# Recognizing a Helical Face of Nitrile Hydratase Subunit Beta

A lone phenylalanine, the only one in the target chain, marks one end of the binding site on nitrile hydratase subunit beta from Paenibacillus. The site extends from there over two helices and the loop between them, mixing aliphatic side chains with charged and polar ones.

The target sequence, which may be one domain of the protein, is: MNNRIRTHLDEVQLIGKLADLKEDHYRNSLILTALIDVLIDKGVITTQELQNRMDKLDNSFSPYPAPPIS

The starting design is a helical minibinder of 80 residues: SSELEELRRIDRILSPIVSERDDPILRTLFALFSILVERVAAGESSPEVREAIRRVLRVFLRFMGGASEEVRELIEEYLQ

The predicted pose of the binder on its target:
């Protein structure tokens, strides 16, 4: 009984920490999304340009050849 | 132009930070910055493009925690 209660309490604490991290991610995602929306609405960038550049960056940061483990 | 040289310098300094961090937010901000720098390089530097660069760099500073003081000072000098 005490073991189950302690295990359940540990789960609630972990869920609370994950919810805090998720809220930070959500807030940061909102800032980034709002920035992108403004830039697209002003005609400064397009969704396609952003996607193309992201794809190029993924290729440039590729692990091939595998980087050394430091 | 002197502004373009400054922007390309910032681009070169940001690139390894973004690569090392493997952070989707920083990667997206760098992609936006790079697109806008290419616009300036192509002579398409409207006030909207220049303001977009400033907004992107301000958001970059918000998320760069742990970056060297030299990098922060370079970006802040541009943002003046």
């Amino acid at each position: 009984m005490n073991n189950r209660i302690r295990t359940h309490l540990d789960e609630v604490q972990l869920i609370g920490k994950l919810a805090d991290l998720k809220e930070d991610h959500y807030r940061n995602s909102l800032i980034l999304t709002a920035l992108i929306d403004v830039l697209i609405d002003k005609g400064v960038i397009t969704t396609q340009e952003l996607q193309n550049r992201m794809d190029k960056l993924d290729n440039s940061f590729s692990p091939y050849p595998a980087p050394p483990i430091s | 132009s002197s502004e373009l040289e400054e922007l390309r310098r910032i681009d070169r300094i940001l690139s390894p930070i973004v690569s090392e961090r493997d952070d989707p937010i920083l990667r997206t901000l760098f992609a936006l910055f790079s697109i806008l720098v290419e616009r300036v390089a192509a002579g398409e530097s409207s006030p909207e493009v220049r303001e977009a660069i400033r907004r992107v760099l301000r958001v970059f500073l918000r998320f760069m925690g742990g970056a060297s003081e030299e990098v922060r000072e370079l970006i802040e000098e541009y943002l003046q």

Each step makes one or two swaps in the running best. All structures and outcomes here are computed predictions of binding, and none has been measured.

## 1. I35Y and E48Q

Swapping I35Y in the binder's second helix and E48Q in its third is predicted to be very harmful. Binder I35 lies against target E49, L50 and R53, whereas binder E48 only grazes target V44. The variant has no reliable bound structure. A tyrosine ring may be too large for the isoleucine's place, but this step cannot separate the two swaps. The starting design remains the running best.

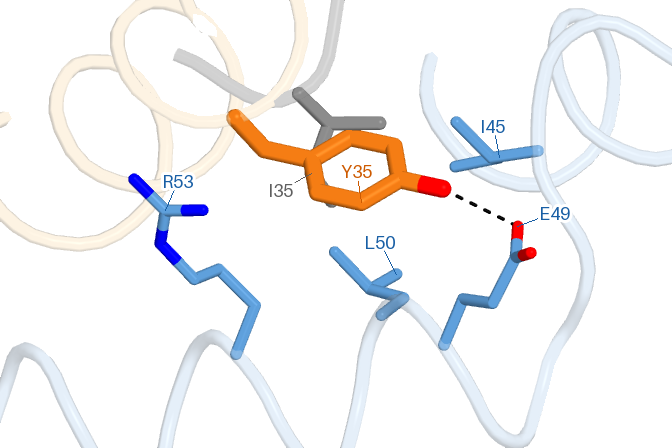
I35Y beside target I45, E49, L50 and R53, with the old side chain in gray, the new one in orange and target residues in blue. Here and below, any dashes link polar atoms that lie close in one sampled model; the text goes by what most predictions agree on, which may be fewer bonds.

## 2. S19A and R55E

The pair S19A, in the first helix, and R55E, in the third, is predicted to be harmless, with no real gain. Alanine rests on target F61 as serine does, so the hydroxyl seems dispensable. Glutamate keeps little of the arginine's contact with target L35, and binder V56 also loses touch with that leucine. This patch apparently tolerates some loosening. Neither swap is kept.

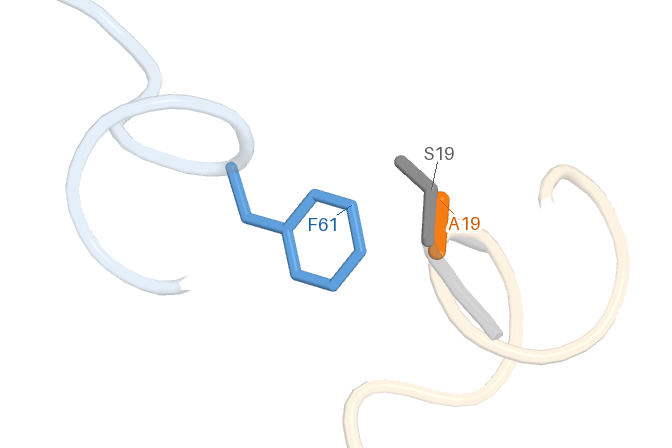
S19A next to target F61.

## 3. L36R

L36R, in the second helix, is predicted to be severely harmful and is dropped. The leucine only brushes V44 and I45 of the target loop, yet with arginine the binder cannot be placed with confidence. Such light contacts hardly explain so large an effect. One possibility is that a long, charged side chain finds neither room nor a partner beside these nonpolar residues.

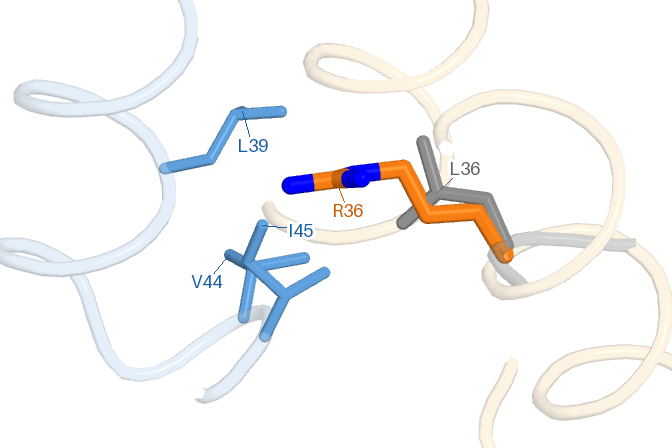
L36R, laid onto the earlier design's pose, near target L39, V44 and I45.

## 4. F63V

In the third helix, F63V is predicted to be helpful. The binder's phenylalanine lies against target N28 and I31, while valine keeps only the contact with N28. Elsewhere, binder I25 gains contacts with target H25 and S29. Removing the ring may let the start of the second helix settle closer, so the benefit could arise away from the swapped residue. F63V enters the running best.

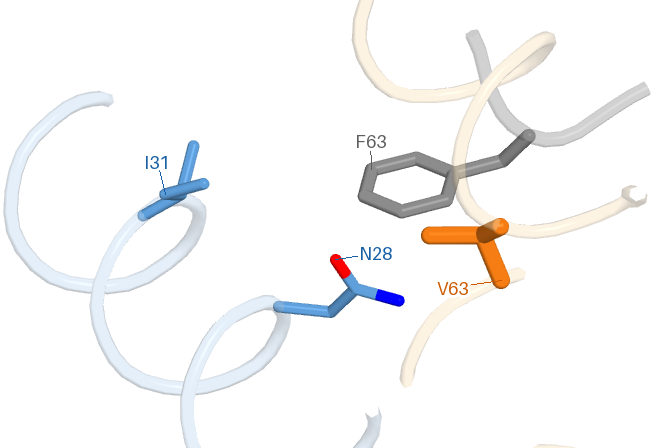
F63V beside target N28 and I31.

## 5. R27Y and L29Q

Together, R27Y and L29Q in the second helix are predicted to be very harmful. Binder R27 forms a salt bridge with target D58 and leans on target F61, and binder L29 meets target L32. No dependable complex emerges after the swaps. Tyrosine cannot supply the positive charge, and glutamine brings a polar amide to a hydrocarbon contact, so either could be responsible. Both are discarded.

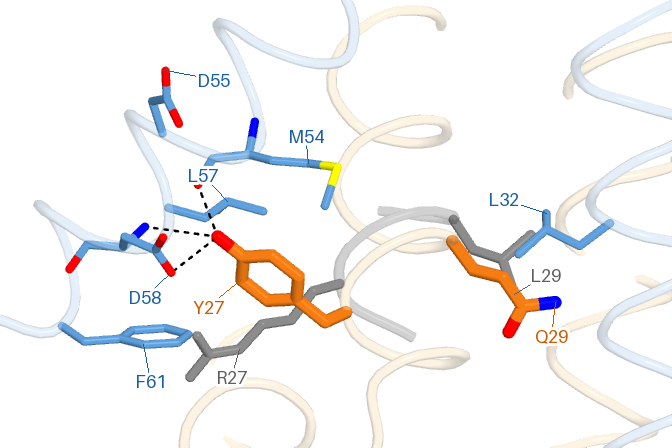
R27Y and L29Q with target L32, M54, D55, L57, D58 and F61.

## 6. R62V

The third-helix swap R62V is predicted to be harmless, leaving the design about level with the running best. Arginine lies along target I31, while the shorter valine gives up that contact and merely skims target N28. The arginine's packing therefore seems to add little on balance. The swap is not carried forward.

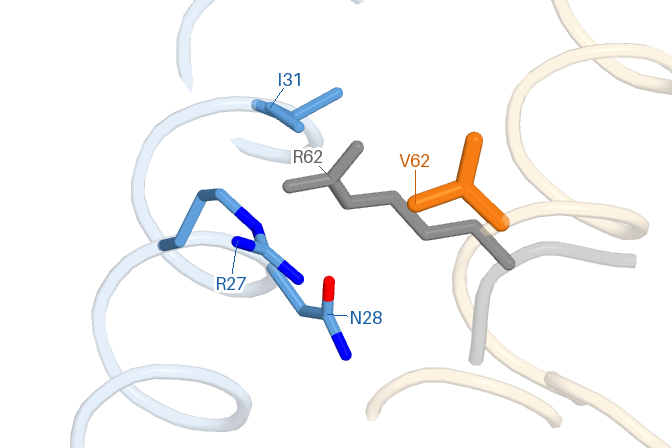
R62V near target R27, N28 and I31.

## 7. I35H

On its own, I35H is predicted to be strongly harmful. Isoleucine fits against target L50 and the side chains of target E49 and R53, whose charged tips sit on hydrocarbon stems. With histidine, the bound arrangement becomes uncertain. A flat, polar ring is probably a poor substitute for a branched aliphatic group among those stems. The running best keeps I35.

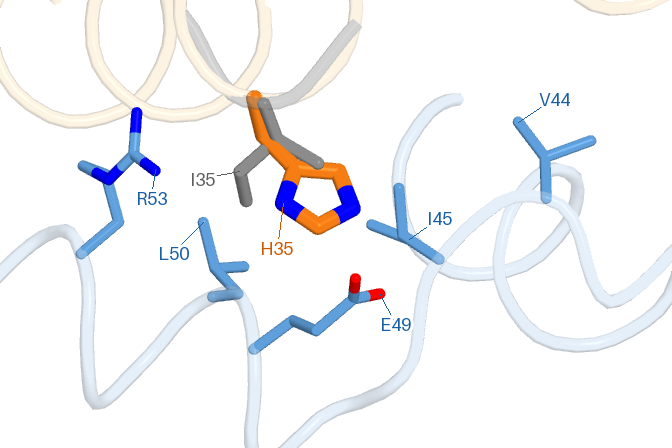
I35H, superimposed on the earlier design's pose, with target V44, I45, E49, L50 and R53.

## 8. S15R and S34D

Combining S15R in the first helix with S34D in the second is predicted to be helpful. Binder S34 scarcely reaches target R53 in the running best, but aspartate forms a salt bridge with it. Binder S15 has no steady partner, and its replacement only brushes target L57 and F61. The new charge pair is the likelier source of the gain, although the step does not isolate it. Both swaps join F63V in the running best.

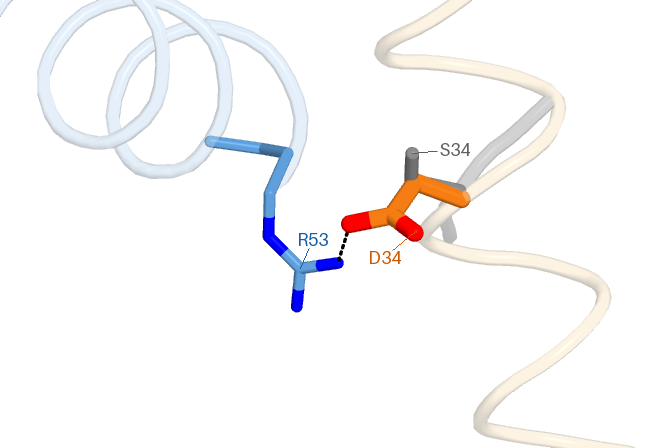
S34D beside target R53.

## 9. L32I and V59R

L32I in the second helix, made with V59R in the third, is predicted to be harmless but no improvement. Binder L32 touches target L50, whereas isoleucine, which branches nearer the backbone, touches target I36. At binder position 59, arginine retains valine's contact with target I31 but not with target L35, and binder R62 also comes away from target I31. The packing seems to rearrange at little net cost, and neither swap is retained.

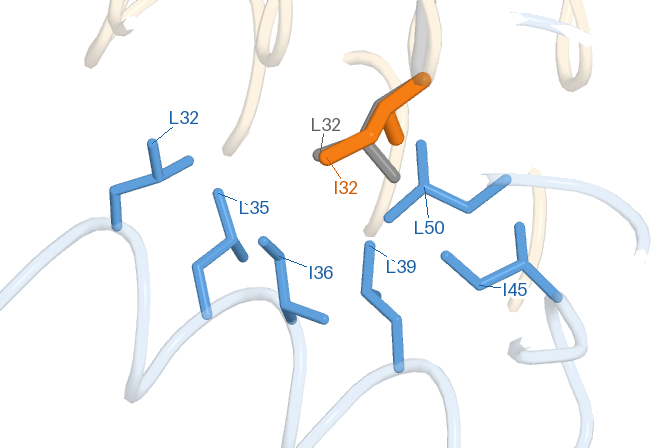
Binder swap L32I among target L32, L35, I36, L39, I45 and L50.

## 10. F30Y

Adding a hydroxyl through F30Y, in the second helix, is predicted to be neutral. Phenylalanine rests on target L57, and tyrosine keeps that contact while also reaching target F61. The ring common to both probably does the useful work, since the added contact brings no clear advantage. F30 stays in the running best.

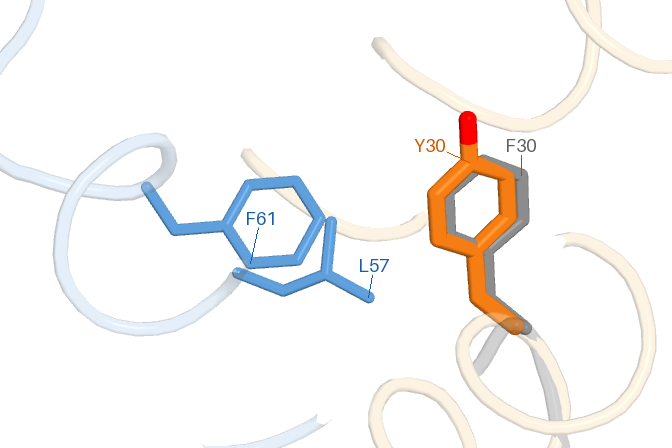
F30Y against target L57 and F61.

## 11. D34N and A52T

The swaps D34N, in the second helix, and A52T, in the third, are predicted to be harmful as a pair. Asparagine still touches target R53 but lacks the charge for a salt bridge. Threonine presses against target L39, where alanine only skims L39 and V44. Binder F30 also gains contact with target F61, and binder E48 with target V44. The lost charge pair plausibly outweighs this extra packing, though a cost from threonine cannot be excluded. The pair is set aside.

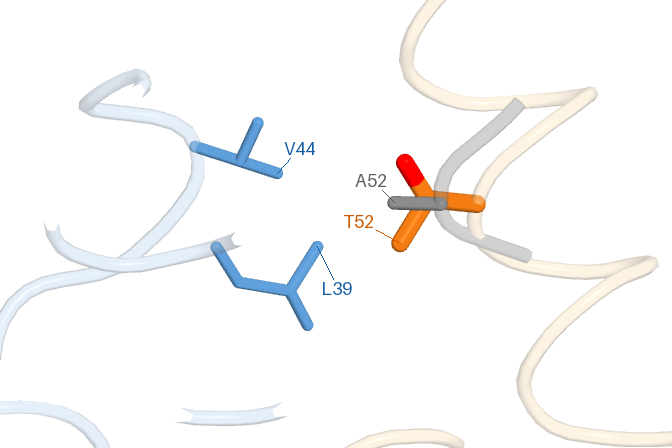
A52T near target L39 and V44.

## 12. V59R

Made alone, V59R is predicted to be harmless, with little change either way. Arginine keeps the contact with target I31 and forms a hydrogen bond to target N28. Valine's contact with target L35 disappears, as does that of binder R62 with target I31. The polar gain may roughly offset the lost packing, and the running best keeps valine.

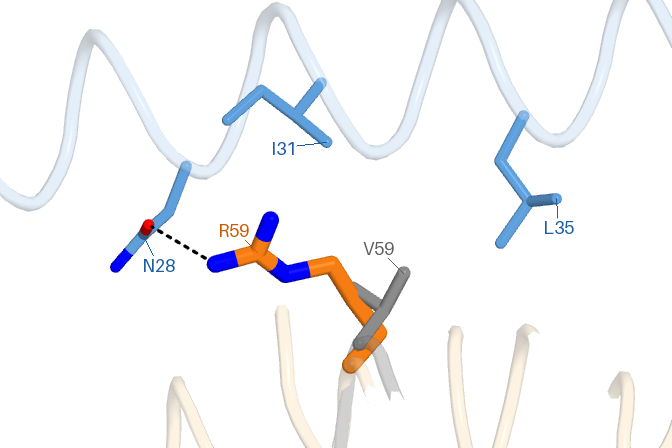
V59R with target N28, I31 and L35.

## 13. R39Y

R39Y, late in the second helix, is predicted to be highly harmful. The arginine donates a hydrogen bond to the backbone of target V44 and forms a salt bridge with target E49, engaging both the loop and the adjoining helix. The tyrosine variant yields no trustworthy placement. A neutral phenol presumably cannot take over both jobs of the guanidinium group, and R39 stays.

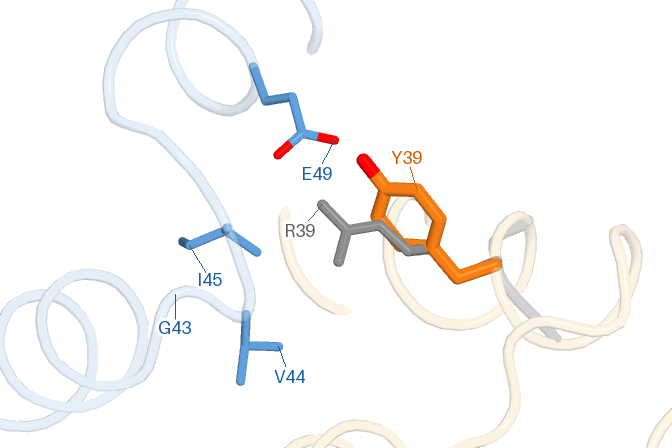
R39Y, overlaid on the earlier design's pose, beside target G43, V44, I45 and E49.

## 14. I35Q

The swap I35Q is predicted to be very harmful and is rejected. Isoleucine's fit against target E49, L50 and R53 again gives way to an uncertain complex. Glutamine is flexible and has no ring, so ring bulk alone cannot explain the results at this position. Tyrosine, histidine and glutamine all introduce polar groups and lack isoleucine's branching near the backbone, which suggests a need for a compact, nonpolar side chain.

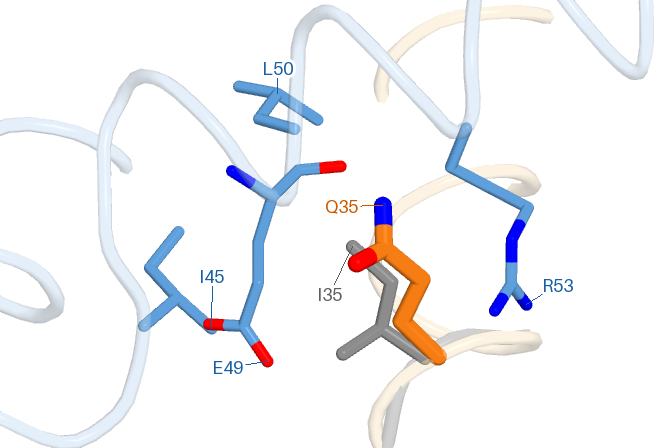
I35Q among target I45, E49, L50 and R53.

## 15. T28L and A31Q

Enlarging two second-helix residues, through T28L and A31Q, is predicted to be harmful. Leucine keeps threonine's contacts with target L32 and M54 and adds target I36. Glutamine keeps alanine's contact with target R53, hydrogen-bonds to it and reaches target L57. Binder L32 also gains target I36 and L39, and binder V56 gains target L35.

The losses lie at the phenylalanine end of the site. Binder V18 and S19 leave target F61, and the salt bridge from binder R27 to target D58 breaks. Extra bulk in the middle may lever that end away, though neither swap can be blamed individually. The running best is unchanged.

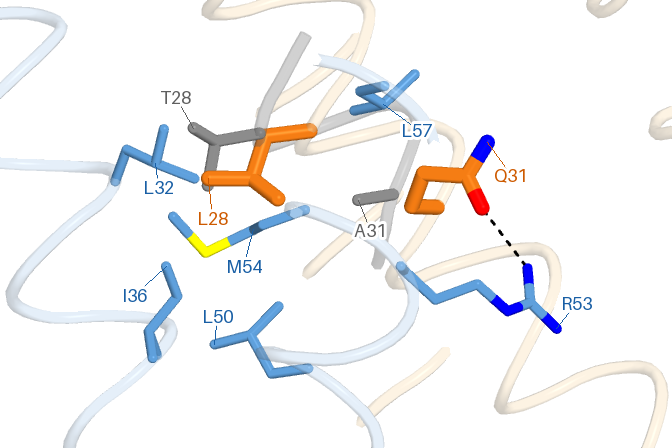
T28L and A31Q with target L32, I36, L50, R53, M54 and L57.

## 16. F30A

Trimming the ring away with F30A is predicted to be harmful. Alanine hardly reaches target L57, and added packing between binder D34 and target R53 does not make up the difference. Since tyrosine is tolerated here and alanine is not, the position appears to need a side chain large enough to cover the target leucine. The swap is dropped.

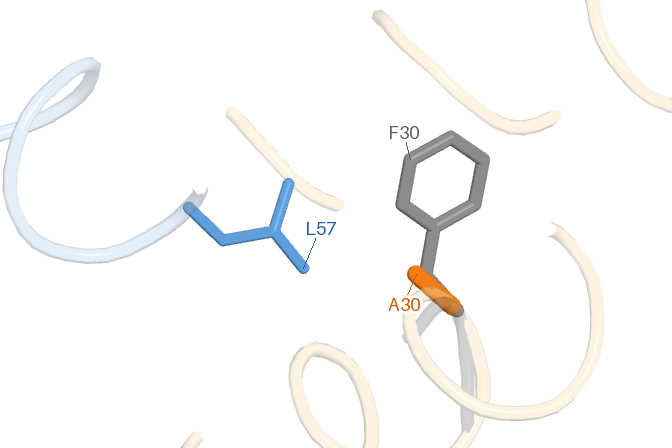
F30A beside target L57.

## The final design

The overall best is the design from step 8, carrying S15R, S34D and F63V. It is predicted to bind far better than the starting design, and its interface is modelled with confidence. In that model, binder E38 joins D34 in pairing with target R53.

Its sequence is: SSELEELRRIDRILRPIVSERDDPILRTLFALFDILVERVAAGESSPEVREAIRRVLRVFLRVMGGASEEVRELIEEYLQ

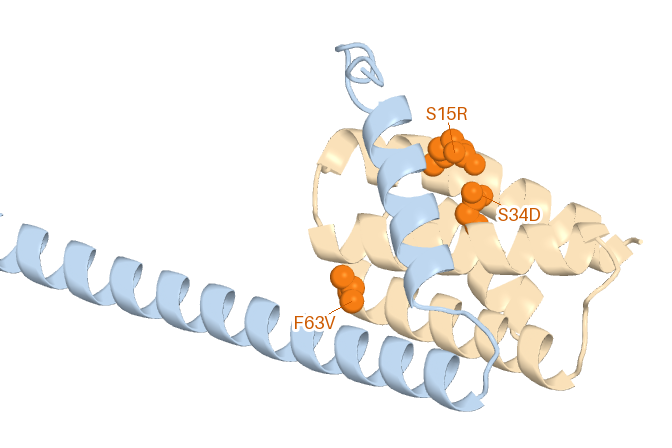
The whole final complex, with the target in pale blue, the binder in pale orange and the side chains that differ from the start as orange spheres.

## What this target wants from a binder

The predictions favor an interface carried by the binder's second helix, with nonpolar packing flanked by matched charges. The clearest preferences are for isoleucine at position 35 against target E49, L50 and R53, arginine at 39 for target E49 and the V44 backbone, and a large side chain such as phenylalanine or tyrosine at 30 over target L57. Paired swaps suggest, less firmly, an acid at 34 facing target R53, arginine at 27 facing target D58, a nonpolar residue at 29 and small residues at 28 and 31.

The flanking helices appear more forgiving. Binder V18 and S19 cover target F61, the third helix tolerates the changes tried at 55, 59 and 62, and valine is favored over phenylalanine at 63.

The predictions disfavor polar side chains at binder position 35, arginine in place of leucine at 36, and swaps that remove the salt bridges. They also disfavor added bulk in the middle of the second helix when it comes at the expense of contacts with target D58 and F61.